Refining a minibinder against a RiboL-PSP-HEPN protein

The target is a RiboL-PSP-HEPN domain-containing protein from Bacteroidota, possibly just one domain of it.

Target sequence: MNNQTAQILANECDDDLARIEKIIDVLTNTNPAVPFLTKYSIIKACGTLEQCFKIIISDFCTHNQNSQTKKFIDITFRESSINPNIDNIHKSLSRFDSTWNNTFKNLLRADPNIHRIKSSISSLNNARNQFAHGGNPGVTFNDVKDYFDDAKIIIDYIDQSVK

Starting binder: QLVKVKIVWVERSKDSDDYRPIDPVDFELTEEEFDLLKELFDEMHDNGGYDLVIDLDDDELEEEQ

Folding the sequences together gives this model.
């Protein structure tokens, strides 16, 4: 990955998920804390995808730019709240450079697991939205791990596309 | 030995130190389970405004004699 900040954030999420997994193994899946740990993991995984997505684009756009340009990008994009679904990733890439979105489309279309990846990103975003409305999603902790593995593929395609 | 534990989501505002608890949950755990969860929560990385806070319930003070 070219963006080191995004790599660090993705690694931190992997570390947190690995620690949660170890605790769930000790507690067992029937422990009443497990749904709570699963909820945290959803927020962490989806939030990491969002931060990596925004940081890859904003770091590129602000590199070697004047402070006015950096401030504009930081306020309007880096600090914004964006659901990191595939449609919003397409829209954001296109708003900066249509060739970035074309590259991202081509990388995704060439992936033999495209349908699984799209399903994982959709499921991850839906799970976070259900928690925001006070619901309990029907996903397990192992589902969240699998969704984040696919989220890392999306992060890598964004990183390859922004040049 | 079971202890009563409260776990609280904390959503921090990016523009202030204000935060709001989300979905507080009360548990009964063994002391070993509490220690494991406390260690996990203390070592979790901050990710843009959500933290887990674990603390003993008020009733636990009556059980420590």
């Amino acid at each position: 990955m070219n963006n080191q900040t995004a790599q660090i954030l993705a690694n931190e999420c992997d570390d947190d998920l690995a620690r949660i997994e170890k605790i769930i193994d000790v507690l067992t899946n029937t422990n009443p804390a497990v749904p709570f740990l699963t909820k945290y993991s959803i927020i962490k995984a989806c939030g990491t995808l969002e931060q990596c997505f925004k940081i890859i684009i904003s770091d590129f756009c602000t590199h070697n730019q004047n402070s006015q340009t950096k401030k504009f990008i930081d306020i309007t994009f880096r600090e914004s709240s964006i659901n990191p679904n595939i449609d919003n990733i397409h829209k954001s890439l296109s708003r900066f450079d249509s060739t970035w979105n074309n590259t991202f489309k081509n990388l995704l279309r060439a992936d033999p697991n495209i349908h699984r990846i799209k399903s994982s990103i959709s499921s991850l975003n839906n799970a976070r939205n259900q928690f925001a409305h006070g619901g309990n999603p029907g996903v397990t902790f192992n589902d969240v791990k699998d969704y984040f593995d696919d989220a890392k593929i999306i992060i890598d395609y964004i990183d390859q596309s922004v040049k | 030995q079971l202890v009563k534990v409260k776990i609280v989501w904390v959503e921090r505002s990016k523009d202030s130190d204000d935060y709001r608890p989300i979905d507080p949950v009360d548990f009964e755990l063994t002391e070993e389970e509490f220690d494991l969860l406390k260690e996990l929560f203390d070592e979790m990385h901050d990710n843009g405004g959500y933290d887990l806070v674990i603390d003993l319930d008020d009733d636990e003070l009556e059980e420590e004699q």

Every structure and every verdict on binding here is a computed prediction, and none has been measured.

The first candidate makes the changes I7L + L40E + E43Q. In the starting binder, Ile7 on the first strand rests on the target's Phe36. On the binder's helix, Leu40 lies against target Arg19, Ile20 and Ile23, and Glu43 forms a salt bridge with Arg19. Predicted binding is improved, making this the best design so far. Leu7 reaches target Leu37 as well as Phe36, Glu40 pairs with Arg19 while still touching Ile23, and Gln43 hydrogen-bonds to that arginine. Glutamate plausibly suits a spot between charged and greasy neighbours, though no single change can take the credit.

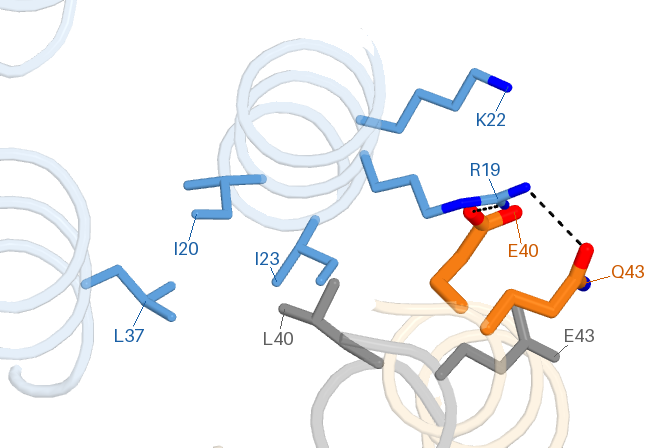
L40E and E43Q near target Arg19, Ile20, Lys22 and Ile23, with old side chains gray, new ones orange and target residues blue. Only one of the repeated predictions is pictured each time, with dashes for its possible hydrogen bonds; the discussion ignores those that don't recur across predictions.

Next, E40Y replaces the binder glutamate that pairs with target Arg19 and leans on Ile23. The candidate ranks far lower and is dropped. No reliable bound arrangement emerges, so there are no new contacts to inspect. Losing the negative charge while adding a bulky ring may be the problem.

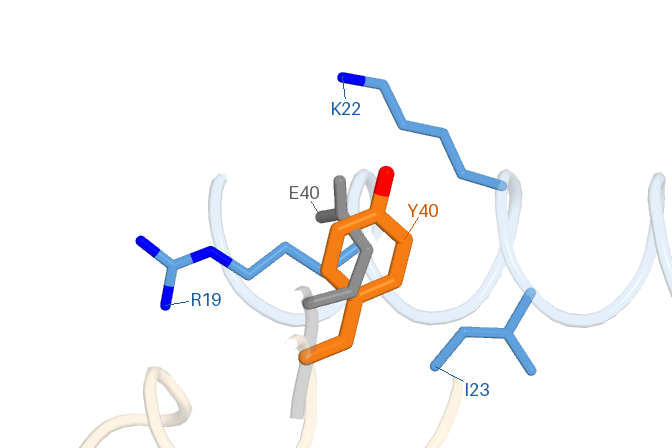
E40Y beside target Arg19, Lys22 and Ile23.

I22F + E40Y + M44I combines that tyrosine with changes to the binder's Ile22, which grazes target Phe36, and Met44, a loop residue lying over target Asp16, Arg19 and Ile20. The set is predicted to weaken binding and is discarded. Again the binder's placement is uncertain. E40Y could account for this alone, so we learn little about its companions.

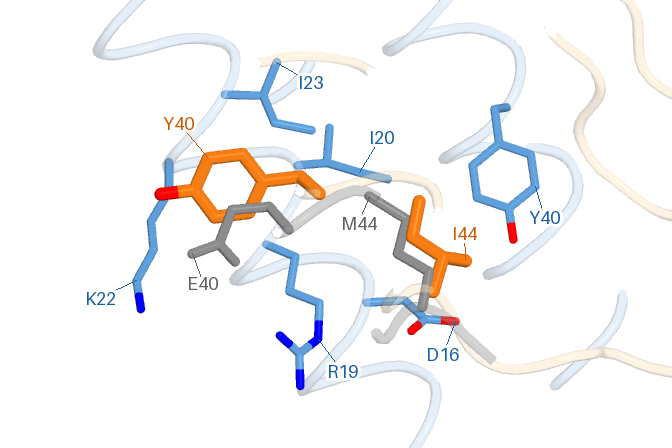
M44I and E40Y with target Asp16, Arg19, Ile20, Lys22, Ile23 and Tyr40.

D26E lengthens an acidic side chain on the binder's second strand that only brushes target Pro32. Predicted binding is essentially unchanged, and aspartate stays. Glu26 finds no lasting partner on the target, which suggests that this side chain has little part in the interface.

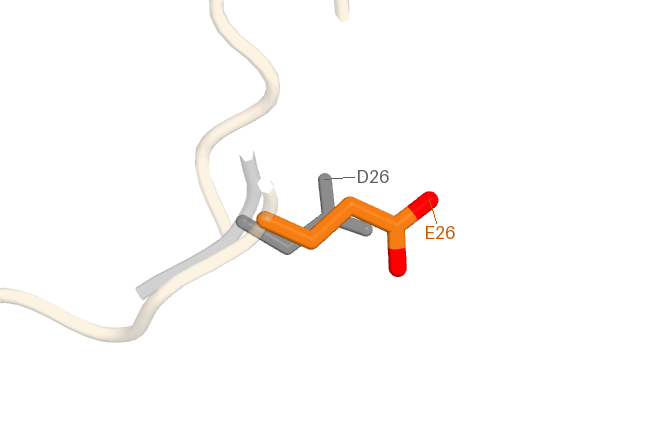
D26E, with no target residue near enough to draw.

One position along, F27T removes a binder ring that sits against target Leu27 and Ala33. This is predicted to be helpful and is carried forward. Thr27 hydrogen-bonds to target Asn31 and touches Pro32, while the backbone of the binder's Glu28 also bonds to Asn31. A small polar residue probably lets the strand settle against this target loop and satisfy the asparagine's amide.

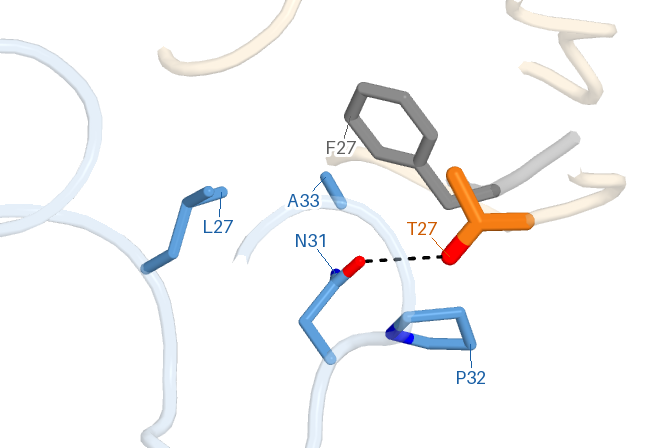
F27T among target Leu27, Asn31, Pro32 and Ala33.

On the binder's third strand, Leu52 contacts both Phe36 and Tyr40 of the target, and L52V shortens it. The candidate ranks lower than the best design so far, so leucine remains. Val52 keeps Phe36 but no longer reaches Tyr40, and the binder's Glu40 loses a salt bridge that it had by now formed with target Lys22. Valine seems too short to span the aromatic pair, and new contacts elsewhere do not compensate.

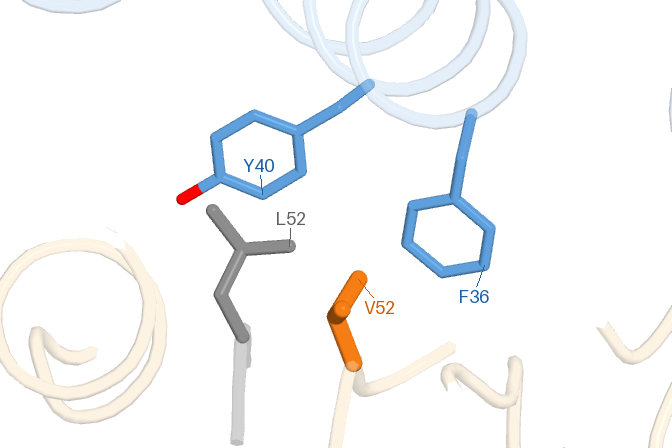
L52V next to target Phe36 and Tyr40.

P24S changes a proline in the binder's second strand that has no consistent contact with the target. It is predicted to strengthen binding and joins the design. Ser24 itself only skims target Phe36, but the binder's Asp23 now rests on that ring and its Tyr50 meets target Tyr40. The benefit is probably indirect: proline restricts the backbone and lacks an amide hydrogen, so replacing it may let the strand lie more comfortably.

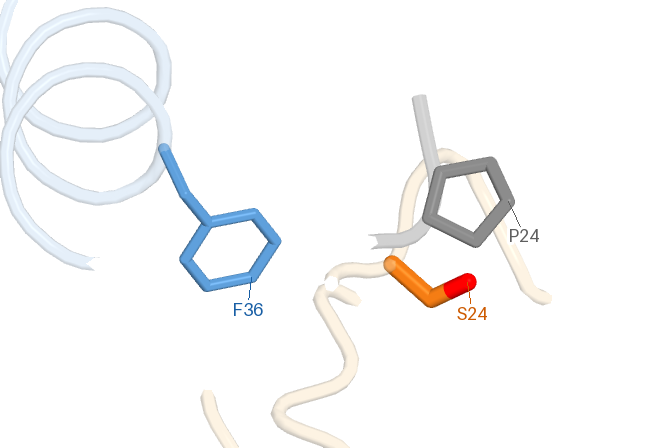
P24S near target Phe36.

The next candidate is L37V + F41R + H45Q. On the binder's helix, Leu37 touches target Ile23, and Phe41 touches target Ile23 and Leu37. In the following loop, His45 lies against target Glu12 and Asp16, hydrogen-bonding to Asp16 and, through backbone, to Lys44. Predicted binding is sharply reduced, and none of the changes is kept. Val37 still meets Ile23, but Arg41 and Gln45 both lose steady contact. A charge facing a hydrophobic patch and the loss of the histidine's bonds are both plausible causes.

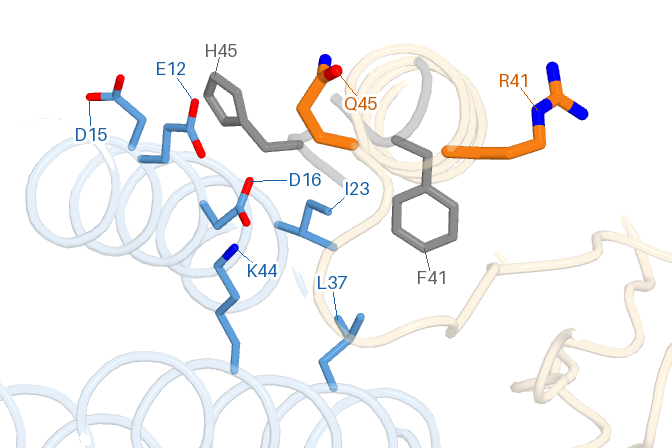
H45Q and F41R with target Glu12, Asp15, Asp16, Ile23, Leu37 and Lys44.

L36Y puts a ring on the binder's helix where leucine contacts target Lys22, Ile23 and Val26. The change is predicted to be harmless but brings no gain, so it is left out. Tyr36 keeps Ile23 and Val26, while both it and the binder's Glu40 lose touch with Lys22. There appears to be spare room here.

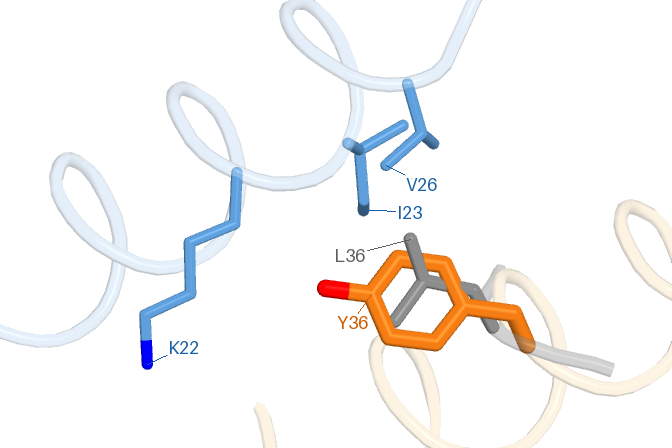
L36Y against target Lys22, Ile23 and Val26.

Trp9, on the binder's first strand, lies among target Phe36, Lys39, Tyr40 and Ile43. With W9M, the candidate ranks higher and becomes the best design so far. Met9 retains all those neighbours and adds target Phe131, and the binder's Asn47 and Tyr50 gain backbone hydrogen bonds to target Lys44 and Tyr40, respectively. A flexible hydrophobic chain likely follows this surface better than a rigid ring system does.

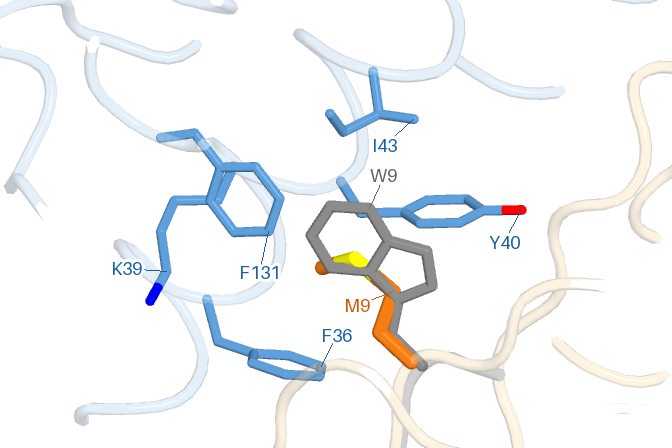
W9M among target Phe36, Lys39, Tyr40, Ile43 and Phe131.

L7Q + E40D + M44I alters the binder's Leu7, now on target Ala33 and Phe36; Glu40, which bridges to target Arg19 and Lys22 and touches Ile23; and Met44, over target Asp16, Arg19 and Ile20. The combination is predicted to be very harmful and is set aside. Asp40 keeps the salt bridges but packs less against those basic residues, and Ile44 keeps methionine's neighbours and adds target Tyr40. Gln7 loses Ala33, and the binder's Thr27 lets go of target Asn31 and Pro32. A polar group on a hydrophobic patch may be unsettling the strands, but the changes cannot be separated.

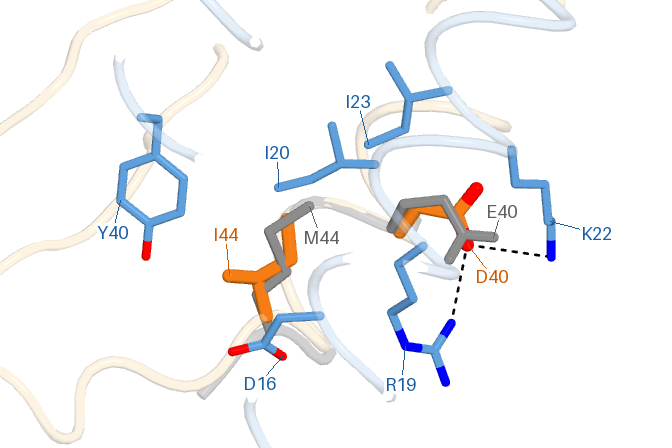
M44I and E40D with target Asp16, Arg19, Ile20, Lys22, Ile23 and Tyr40.

In L36A + F41I + D51S, the binder gives up Leu36, now on target Lys22 and Val26; Phe41, on target Ile23 and Leu37; and Asp51, which hardly reaches target Tyr40. Predicted binding stays about level, and the changes are not adopted. Ala36, Ile41 and Ser51 make only glancing contact with Val26, Ile23 and Tyr40, respectively. Apparently some of the helix's packing can go at little cost.

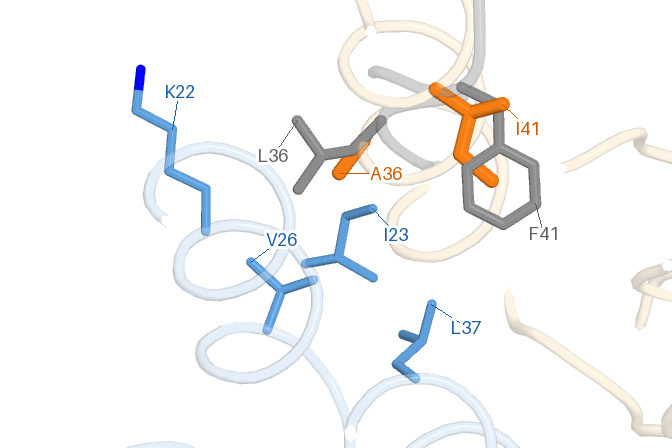
L36A and F41I near target Lys22, Ile23, Val26 and Leu37.

G48N adds a side chain to a binder loop where glycine only grazes target Gln51. The candidate ranks about the same, and glycine stays. Asn48 hydrogen-bonds to target Lys44 and touches Gln51, while the binder's Asn47 trades a backbone bond to Lys44 for one to Gln51. Such polar contacts compete with water, which may explain why they add so little.

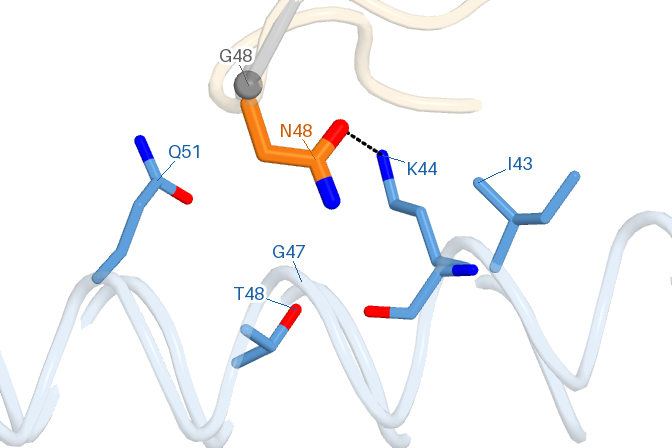
G48N beside target Ile43, Lys44, Thr48 and Gln51.

M9F returns an aromatic ring to the binder position where methionine touches target Phe36, Lys39, Tyr40, Ile43 and Phe131. This is predicted to weaken binding greatly, so Met9 is retained. Phe9 reaches only Phe36 and Tyr40, and the binder's Asn47 loses hydrogen bonds to target Glu12 and Lys44. Bulk alone is an unlikely explanation, since the larger tryptophan reached Lys39 and Ile43. Phenylalanine seems to have neither tryptophan's reach nor methionine's pliability.

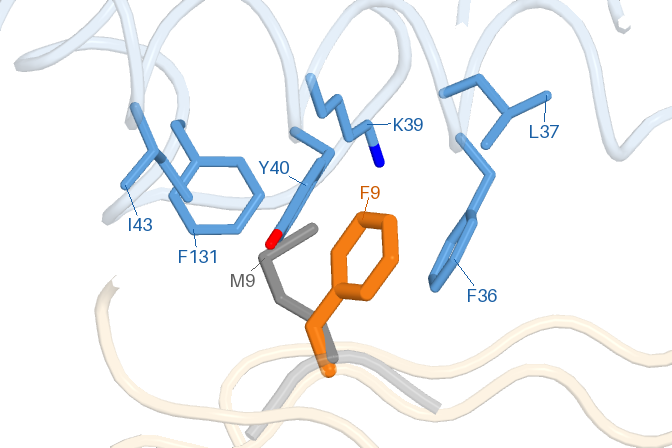
M9F with target Phe36, Lys39, Tyr40, Ile43 and Phe131.

F41V + Q43D + M44Y acts around the end of the binder's helix. There Phe41 rests on target Ile23 and Leu37, Gln43 hydrogen-bonds to target Arg19, and Met44 covers target Asp16, Arg19 and Ile20. The candidate ranks much lower and goes no further. Asp43 makes a salt bridge to Arg19, but neither Val41 nor Tyr44 holds a stable contact, and the binder's His45 loses its backbone bond to Asp16. The lost packing probably outweighs the new charge pair.

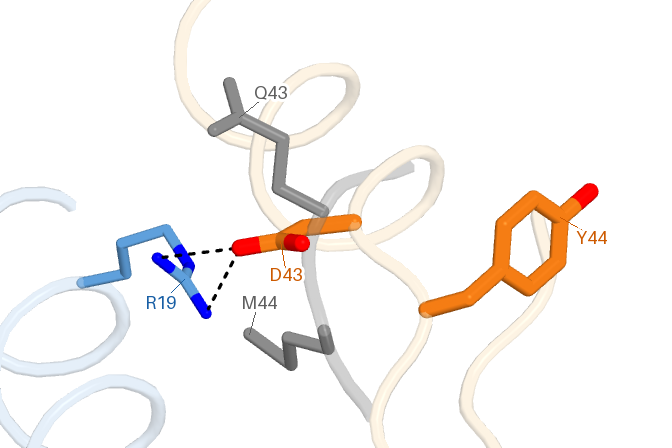
M44Y and Q43D near target Arg19, with the old binder laid onto the new pose.

F41I is now tried alone, again removing the binder ring that touches target Ile23 and Leu37. It is predicted to be harmless, with no advantage to justify keeping it. Ile41 just brushes Ile23, and the binder's Met9 and Asp23 lose target Phe131. The ring thus seems dispensable, which hints that the heavy losses with Arg41 and Val41 owe something to the accompanying changes, although neither was tried alone.

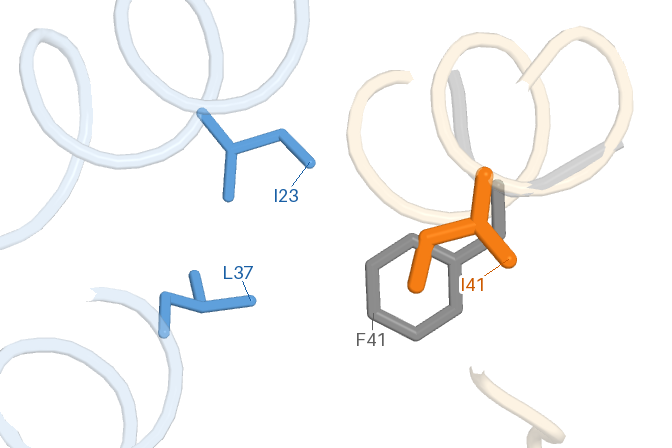
F41I facing target Ile23 and Leu37.

E28F changes a residue on the binder's second strand whose contact is a backbone hydrogen bond to target Asn31. Predicted binding hardly moves, and glutamate stays. Phe28 makes the same bond, as expected for an interaction that does not use the side chain.

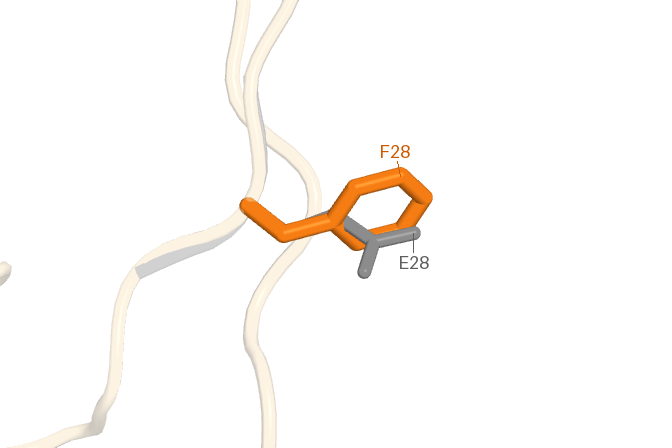
E28F, with no target residue close enough to be shown.

L52F enlarges the binder leucine that spans target Phe36 and Tyr40. The change is predicted to be harmful and is not taken up. Phe52 touches both rings, but the binder's Asn47 loses its hydrogen bonds to target Glu12 and Lys44, and its Tyr50 loses the backbone bond to Tyr40. The extra bulk may displace the neighbouring strand and loop. Together with the valine result, this suggests a site sized for leucine.

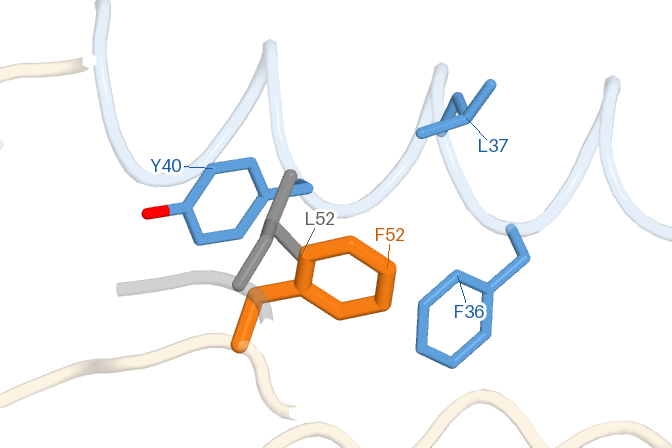
L52F against target Phe36, Leu37 and Tyr40.

Nearby, Y50I replaces a binder tyrosine that lies on target Tyr40 and Ile43 and makes a backbone hydrogen bond with Tyr40. The candidate ranks about level with the best design so far, which is retained. Ile50 keeps only the packing on Tyr40, while the binder's Asp46 and Asn47 find new contacts with target Lys44. That rearrangement may offset what is lost.

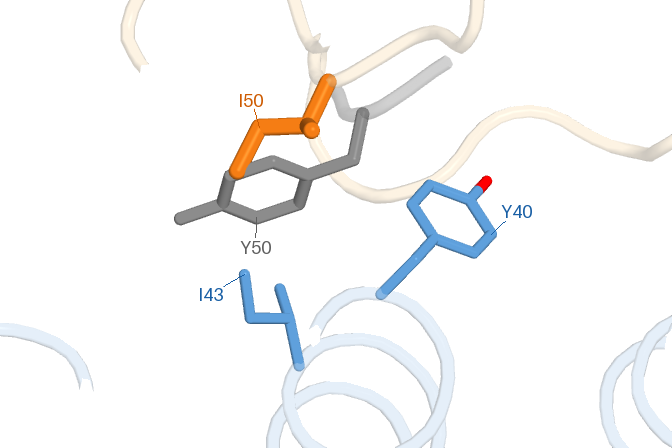
Y50I beside target Tyr40 and Ile43.

The best design overall is the one that introduced W9M, carrying I7L + W9M + P24S + F27T + L40E + E43Q. It ranks far higher than the starting binder, and its interface is predicted with confidence.

Final binder: QLVKVKLVMVERSKDSDDYRPIDSVDTELTEEEFDLLKEEFDQMHDNGGYDLVIDLDDDELEEEQ

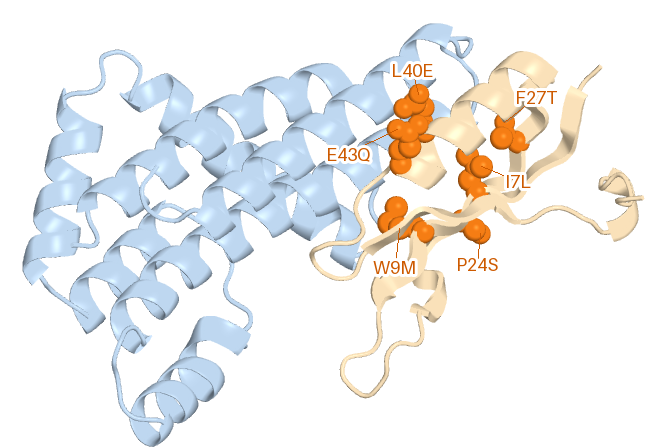
The whole final complex, with the target pale blue, the binder pale orange and the side chains that differ from the start as orange spheres.

The predictions favor a binder that covers the target's Phe36, Tyr40 and Ile43 with closely fitted hydrophobic side chains. Flexible methionine does best of those tried at binder position 9, and leucine at 52, with Leu7 alongside on target Ala33 and Phe36. On the second strand, they favor a small polar threonine at 27 to bond with target Asn31, and serine over proline at 24.

Facing the target's Arg19, Lys22 and Ile23, the favored design offers Glu40 for both charge pairing and packing, with Gln43 as a hydrogen-bond partner. Its Met44 and His45 cover the region around target Asp16 and look worth preserving, though they were only changed in combinations. Binder positions 26, 28, 36, 48 and 50 tolerate the replacements tried, as does 41 with isoleucine.

The predictions argue against phenylalanine at binder position 9, tyrosine at 40, and either valine or phenylalanine at 52. Less certainly, they also discourage polar or charged side chains at the hydrophobic contacts made by positions 7 and 41.